Mutating a nanobody against a Eubacteriales HNH domain protein

The target was an HNH domain-containing protein from Eubacteriales, and the sequence used may represent just one domain of it. The nanobody sat on a mostly helical site, formed by residues near the C-terminus together with a short stretch from the middle of the chain.

Target sequence: MARSIMQVGRYCYICKKEYNLYTTTNLEEHHVFGGPLRSLSEHYGLKVYLCHRHHNEPPTGVHFDATARWRLERDAKRAFDQRHGAGMLDKLIKKVQEDKADAV

Starting nanobody (VHH): QLQLVESGGGLVQPGGSLRLSCEASGFTVSSYTSYWYRQAPGKQRELVAFILIGGTTDYADSVKGRFTISRDNAKNTVYLQMNSLRPEDTAIYYCVTNIFEDYRSTQYWGKGTPVTVSS

Predicted structure:
Amino acid sequence: MARSIMQVGRYCYICKKEYNLYTTTNLEEHHVFGGPLRSLSEHYGLKVYLCHRHHNEPPTGVHFDATARWRLERDAKRAFDQRHGAGMLDKLIKKVQEDKADAV
Amino acid sequence: QLQLVESGGGLVQPGGSLRLSCEASGFTVSSYTSYWYRQAPGKQRELVAFILIGGTTDYADSVKGRFTISRDNAKNTVYLQMNSLRPEDTAIYYCVTNIFEDYRSTQYWGKGTPVTVSS
Repeated sequence: MARSIMQVGRYCYICKKEYNLYTTTNLEEHHVFGGPLRSLSEHYGLKVYLCHRHHNEPPTGVHFDATARWRLERDAKRAFDQRHGAGMLDKLIKKVQEDKADAV
Repeated sequence: QLQLVESGGGLVQPGGSLRLSCEASGFTVSSYTSYWYRQAPGKQRELVAFILIGGTTDYADSVKGRFTISRDNAKNTVYLQMNSLRPEDTAIYYCVTNIFEDYRSTQYWGKGTPVTVSS
């Protein structure tokens, strides 16, 4: 299991980022890119801890709030590209999607 | 001191092969993302291939199936195997490594190795 590149420590990423609150209880791990990209998220540490409110609870949880998802994707891209070079997450996502489209 | 030294370039006929080497010193090359770029006369630099910290590779569409990037960690060296070379592959090839330390990112470039593909 790769460590997150988006945060150091166990706290709700959204609570800290959006409200400057340090929430450390009832945390769930969230992979920023899911579905066919979940293993990419795991391998490269594109994952955060979220409290239940920000993970799975309407209306602010990431499964119910497209803006929250977009912000996480933006932040994941920034963290990845800082480490691997500008534009590199987009290239990697394109490669992974192309590889899956070509597989049986 | 941090250094990248390319070698293996030269003159080759169309359809030929070359292996470029990029020996790193002053850092462990497998700890960072490395790239091959090329620049033909009068053209912008273009990314040819990359190898990520985790080992994932990819290529520009123009070289897919013909070029292979690899790493030999024991020799601290990045390679570009170039097969089925074409005149449009003529360029200066640069080895590049993105060093990420202390939340700062710095790209180091080699001096380049020229490749000429001509009949």

All structures and binding effects described here were computed, and none was measured. Numbering runs sequentially along each chain and follows no antibody scheme.

In the starting model, CDR1 met the target's His84 and Met88, CDR2 spanned its Tyr44, His84 and the stretch from Met88 to Lys95, and CDR3 lay against its Gln82 and Arg83. In the nanobody's framework, Leu47 rested against target Lys91 and Lys64 formed a salt bridge with target Glu98. Each candidate was made from, and compared with, the best design so far, called the parent.

1. N98Y replaced a CDR3 asparagine that hydrogen-bonded to the backbone of target Arg83. With this mutation, binding was predicted to be far poorer, and the starting design remained the parent. The variant could not be placed reliably on the target. Asparagine is a compact partner for a backbone group, and tyrosine may have been too bulky for the loop as it stood.

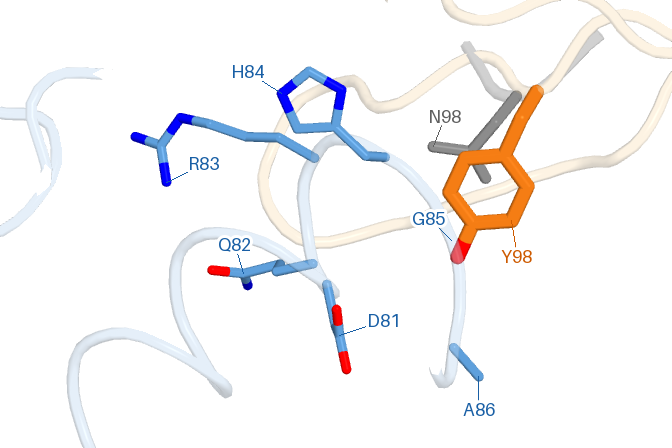
N98Y, with the old side chain in gray, the new one in orange and target residues Asp81 to Ala86 in blue. The close-ups each come from a single predicted structure, whose polar contacts are dashed; the text goes by what most predictions agree on, which may be fewer bonds.

2. I53P changed a CDR2 isoleucine that leaned against target His84. The bottom line was poorer predicted binding, so the parent stayed. No dependable binding geometry emerged. Proline restricts the backbone, which may have been awkward in this version of the loop.

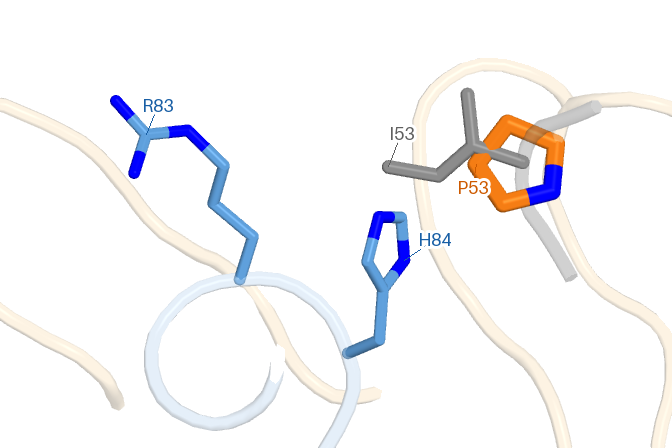
I53P beside target Arg83 and His84.

3. G54D/T57Q altered CDR2 where Gly54 grazed target His43 and Tyr44, and Thr57 only brushed target Lys95. In the computational screen, the pair was predicted to weaken binding greatly, and it was dropped. With an uncertain complex and simultaneous mutations, neither could be singled out as the cause.

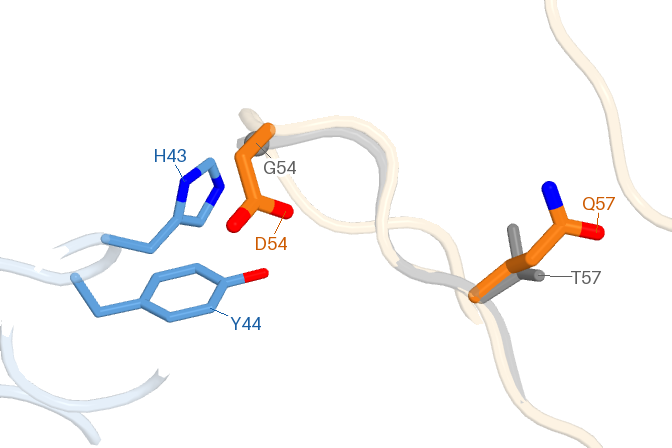
G54D/T57Q laid onto the parent's pose, with target His43 and Tyr44.

4. D58Y swapped out the CDR2 aspartate that lay against target Lys95. Binding was expected to be poorer if this change was made, and it was not kept. The model gave no trustworthy contacts for the tyrosine. A small, negatively charged side chain plausibly suited the neighbouring lysine better than a large neutral ring.

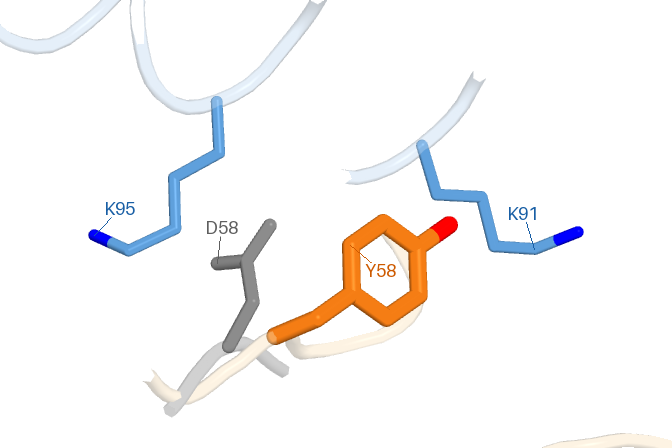
D58Y near target Lys91 and Lys95.

5. T33D/T56M changed Thr33 in CDR1, which hydrogen-bonded to and rested against target His84, and Thr56 in CDR2, which hydrogen-bonded to target Tyr44 and touched Leu92 and Lys95. The computed verdict was far poorer binding, leaving the parent in place. No convincing complex was found. Burying a charge at 33 or fitting a long side chain at 56 could each have been costly.

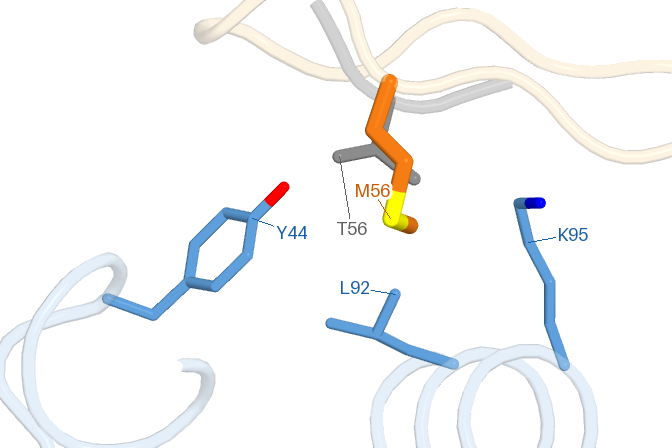
T56M laid onto the parent's pose, with target Tyr44, Leu92 and Lys95.

6. F100Y/Y103G changed CDR3, where Phe100 lay against target Gln82 and Arg83, and the backbone of Tyr103 hydrogen-bonded to Gln82. The screen predicted stronger binding, and this candidate became the parent. Tyr100 kept the ring's contacts and added a hydrogen bond to Arg83, while Gly103 only skimmed Gln82. Tyrosine offers the same flat surface as phenylalanine plus a hydroxyl, which may suit this polar patch. Glycine could also have let the loop settle more comfortably, so the credit belongs to the pair.

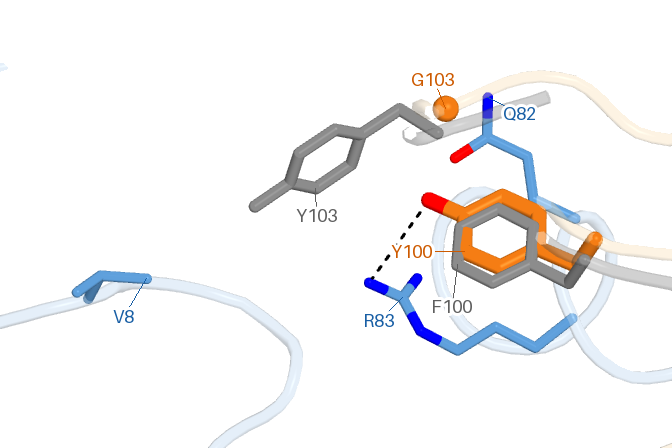
F100Y/Y103G with target Val8, Gln82 and Arg83.

7. N98Y was made in the new parent, where Asn98 hydrogen-bonded to the backbone of target Gln82 and Arg83 and touched His84. With the tyrosine in place, binding was expected to be far poorer, and the mutation was discarded. Its placement on the target was unresolved. The changes at 100 and 103 had apparently not made room for a ring at 98.

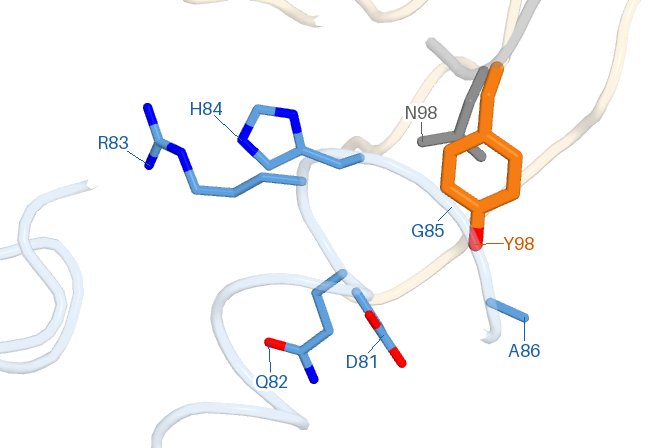
N98Y in the F100Y/Y103G background, with target Asp81 to Ala86.

8. I53P/G54D changed adjacent CDR2 residues: Ile53 contacted target His84, while Gly54 had no consistent partner. The bottom line was improved predicted binding, and both mutations were carried forward. Pro53 still rested against His84, and Asp54 hydrogen-bonded to target His43 and Tyr44 while nestling against the tyrosine. A carboxylate is a good acceptor for histidine and tyrosine donors, and proline may have shaped the turn to present it. Each mutation had earlier appeared in a losing candidate, which suggests that their value depended on their neighbours.

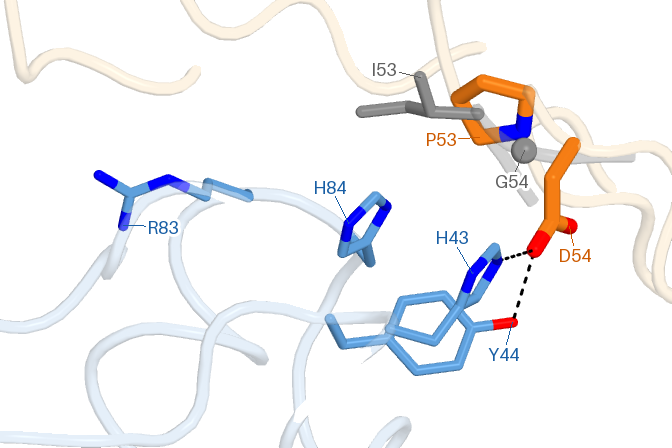
I53P/G54D with target His43, Tyr44, Arg83 and His84.

9. L52I/S105G changed Leu52 in CDR2, which sat among target Tyr44, His84 and Leu92, and Ser105 in CDR3, which touched target Gln82 and hydrogen-bonded to its backbone. The calculations predicted much weaker binding, so the parent was retained. They offered no reliable arrangement to inspect. Isoleucine branches closer to the backbone than leucine and may have fitted poorly, while glycine removed a hydroxyl, but the two effects were not separated.

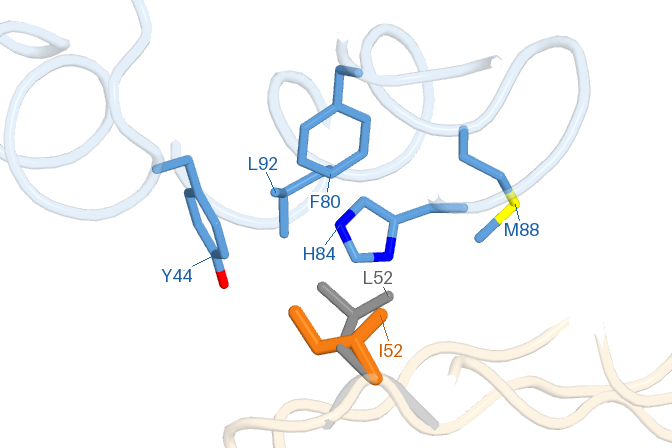
L52I laid onto the parent's pose, among target Tyr44, Phe80, His84, Met88 and Leu92.

10. G103T/S105Y enlarged CDR3 residues that both hydrogen-bonded to target Gln82, Gly103 doing so through its backbone. If both changes were made, modelled binding was far poorer, and neither was kept. The variant had no well-defined position on the target. Added bulk may have crowded the loop's close approach to Gln82.

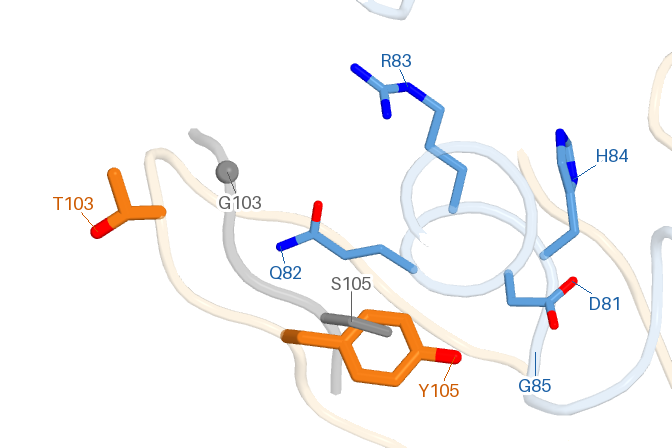
G103T/S105Y laid onto the parent's pose, with target Asp81 to Gly85.

11. T33V/S105T changed Thr33, a hydrogen-bond partner of target His84, and Ser105, which bonded to the backbone of target Gln82. The predicted result was far poorer binding, and the parent stood. New contacts could not be assigned with confidence. Valine has threonine's shape without its hydroxyl, so losing the bond to His84 is a reasonable suspect, although the extra methyl at 105 could also have interfered.

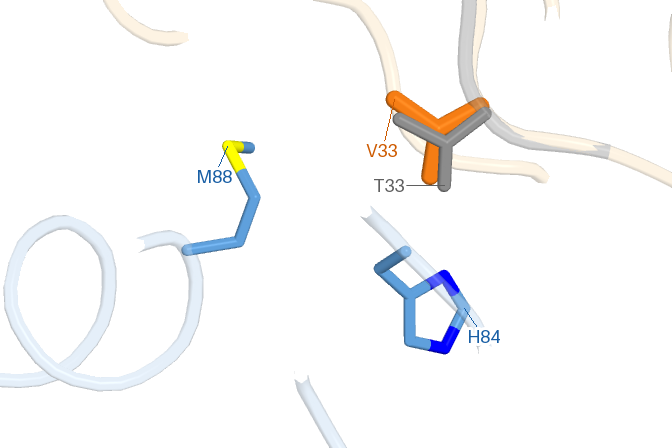
T33V laid onto the parent's pose, beside target His84 and Met88.

12. T33Y changed only the CDR1 threonine that touched and hydrogen-bonded to target His84. In the screen it was predicted to weaken binding sharply, and it was set aside. No credible binding mode appeared, but this time the loss could be traced to position 33. Tyrosine carries its hydroxyl much farther out, which suggests that size and reach mattered here.

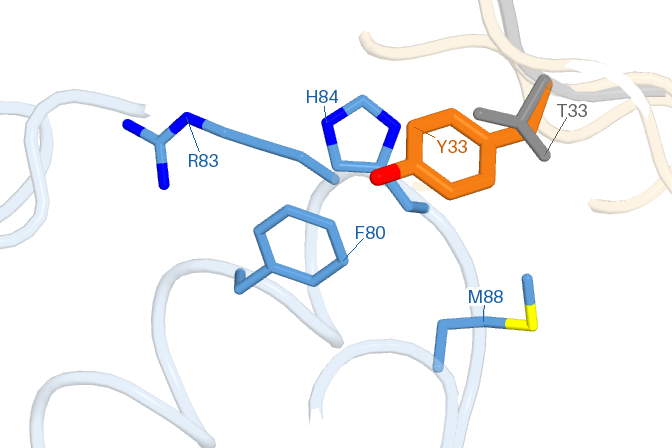
T33Y laid onto the parent's pose, with target Phe80, Arg83, His84 and Met88.

13. Y100V/G103L replaced the CDR3 tyrosine lying against target Gln82 and Arg83 and the glycine whose backbone bonded to Gln82. With these mutations, binding was expected to be much poorer, so the parent was unchanged. The complex was too uncertain to interpret. Valine may have covered less of the target than the ring did, or leucine may have disturbed the loop's shape.

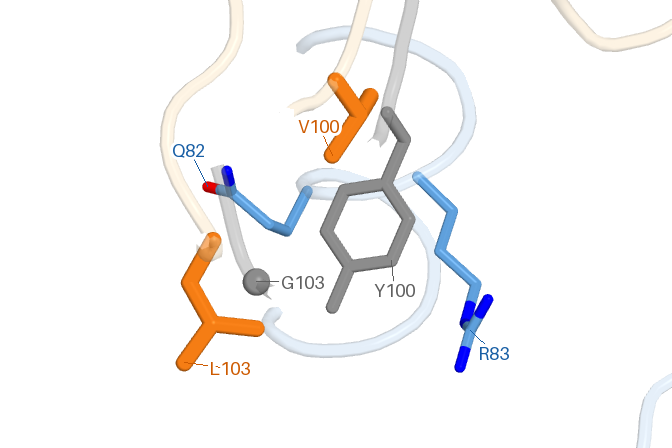
Y100V/G103L beside target Gln82 and Arg83.

14. T33S/Y35R altered CDR1, where Thr33 hydrogen-bonded to target His84, and Tyr35 bonded to that residue's backbone and leaned on target Met88. The computed bottom line was far poorer binding, and the pair was rejected. The model did not settle on a placement. Arginine would put a flexible, charged group where a ring had met methionine, and serine would give up a methyl group, so either might have loosened the fit.

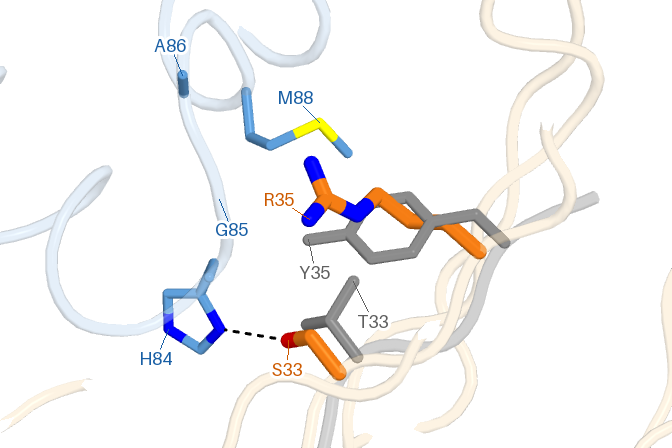
T33S/Y35R with target His84, Gly85, Ala86 and Met88.

15. N98Y/S105G changed Asn98, which hydrogen-bonded to the backbone of target Gln82 and Arg83, and Ser105, which bonded to the backbone of Gln82. The screen predicted essentially unchanged binding, and the parent was kept. Tyr98 bonded to the Gln82 backbone and lay along target Gln82 to Gly85, while Gly105 made no lasting contact. Elsewhere, nanobody Leu52 lost touch with target His84, and nanobody Asp58 came near the similarly charged target Glu98. Since N98Y alone had fared very badly, trimming residue 105 may have made room for the ring, although this parent also differed in CDR2.

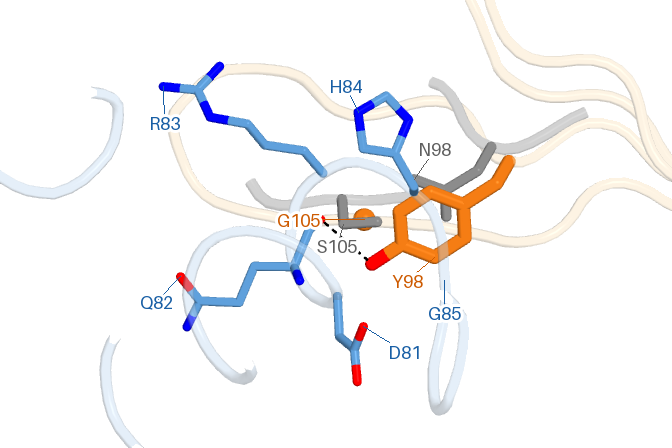
N98Y/S105G with target Asp81 to Gly85.

16. L52D/T57L changed Leu52, seated among target Tyr44, His84 and Leu92, and Thr57, which scarcely reached target Lys95. If these mutations were made, binding was predicted to be far poorer, and they went no further. The nanobody adopted a different pose, with Asp52 forming salt bridges to target Lys17 and Arg71, and Leu57 grazing target Arg78. A charge probably did not suit the leucine's largely hydrophobic seat, though the change at 57 may have contributed.

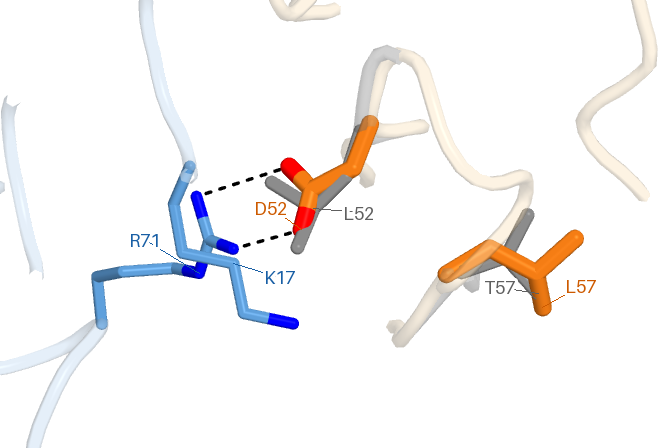
L52D/T57L with the parent laid onto the variant's pose, showing target Lys17 and Arg71.

17. Y100S/G103K replaced the ring resting on target Gln82 and Arg83 and the glycine whose backbone bonded to Gln82. The verdict was poorer predicted binding, so the parent remained. Ser100 still touched both residues and hydrogen-bonded to the Arg83 backbone. Lys103 made only glancing contact with Gln82, while the backbone of nanobody Arg104 picked up a bond to it. These contacts may not have made up for the ring's broad surface, or lysine may have suited the loop less well than glycine.

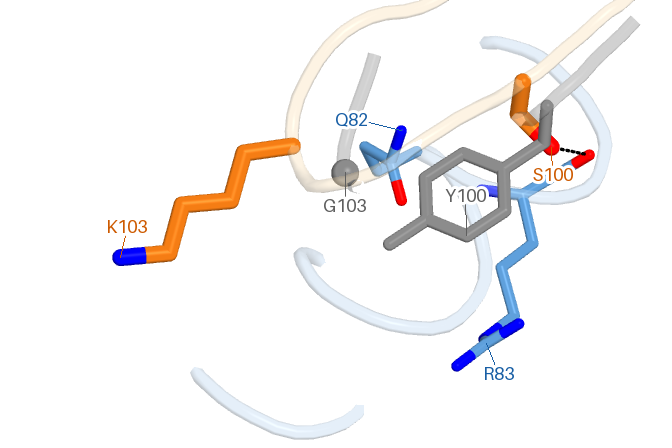
Y100S/G103K beside target Gln82 and Arg83.

18. T56V changed the CDR2 threonine that hydrogen-bonded to target Tyr44 and lay against target Lys95. In the screen it was predicted to strengthen binding, and this candidate became the parent. Val56 kept the Lys95 contact and lost the hydrogen bond, so the contacts alone do not explain the gain. Perhaps a compact nonpolar group suited the lysine's hydrocarbon stem, and the hydroxyl was dispensable with nanobody Asp54 already bonding to Tyr44.

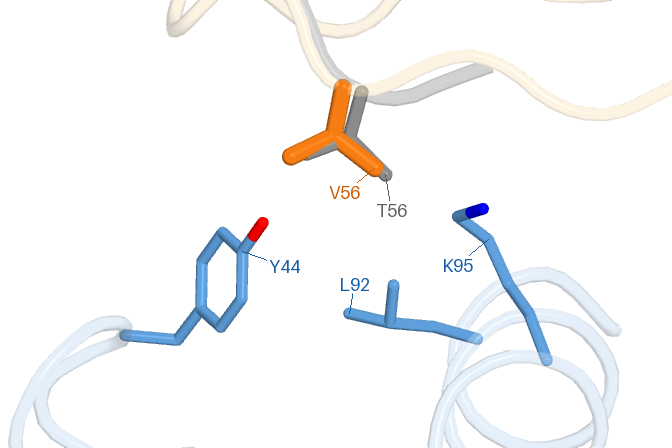
T56V with target Tyr44, Leu92 and Lys95.

19. T57D replaced a CDR2 threonine whose backbone hydrogen-bonded to target Lys95. With this change, binding was expected to be comparable, and it was not adopted. Asp57 made the same backbone bond, which probably explains why exchanging the side chain mattered little.

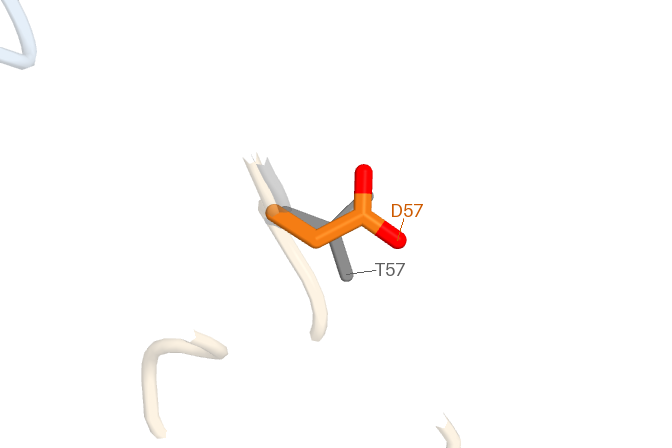
T57D, with no target residue close enough to be drawn.

The best design overall was candidate 18, which carried I53P/G54D/T56V/F100Y/Y103G. It was predicted to bind far better than the starting nanobody, with moderate confidence in the modelled interface.

Final sequence: QLQLVESGGGLVQPGGSLRLSCEASGFTVSSYTSYWYRQAPGKQRELVAFILPDGVTDYADSVKGRFTISRDNAKNTVYLQMNSLRPEDTAIYYCVTNIYEDGRSTQYWGKGTPVTVSS

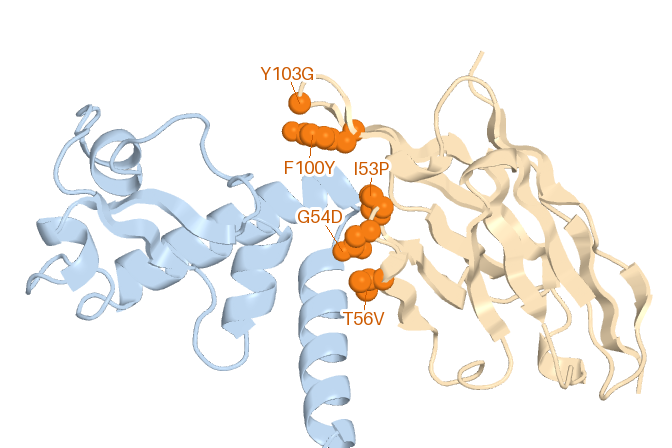
The whole final complex, with the target in pale blue, the nanobody in pale orange and the side chains that differ from the start as orange spheres.

For a binder to this site, the predictions favored a close fit around target His84 and Met88. On the nanobody, that meant a small hydroxyl-bearing Thr33, an aromatic Tyr35 and a hydrophobic Leu52, and every candidate that changed one of these fared far worse. Nanobody Leu47 and Phe50 against target Lys91, and the salt bridge from Lys64 to target Glu98, were also present at the end but were never varied.

In CDR2, the predictions favored Pro53 and Asp54 as a pair, with the acid facing target His43 and Tyr44. Beside target Lys95, they preferred a compact nonpolar valine at 56 and aspartate over tyrosine at 58, while 57 worked through its backbone and accepted threonine or aspartate. In CDR3, they favored Tyr100 together with Gly103 against target Gln82 and Arg83, with the small polar Asn98 and Ser105 bonding to the target's backbone.

The predictions argued against a large ring at 33, proline at 53 on its own, and tyrosine at 98 while Ser105 remained. Less directly, because the mutations came in pairs, they also discouraged charges at 33, 35 or 52, loss of the ring at 100, and added bulk at 105.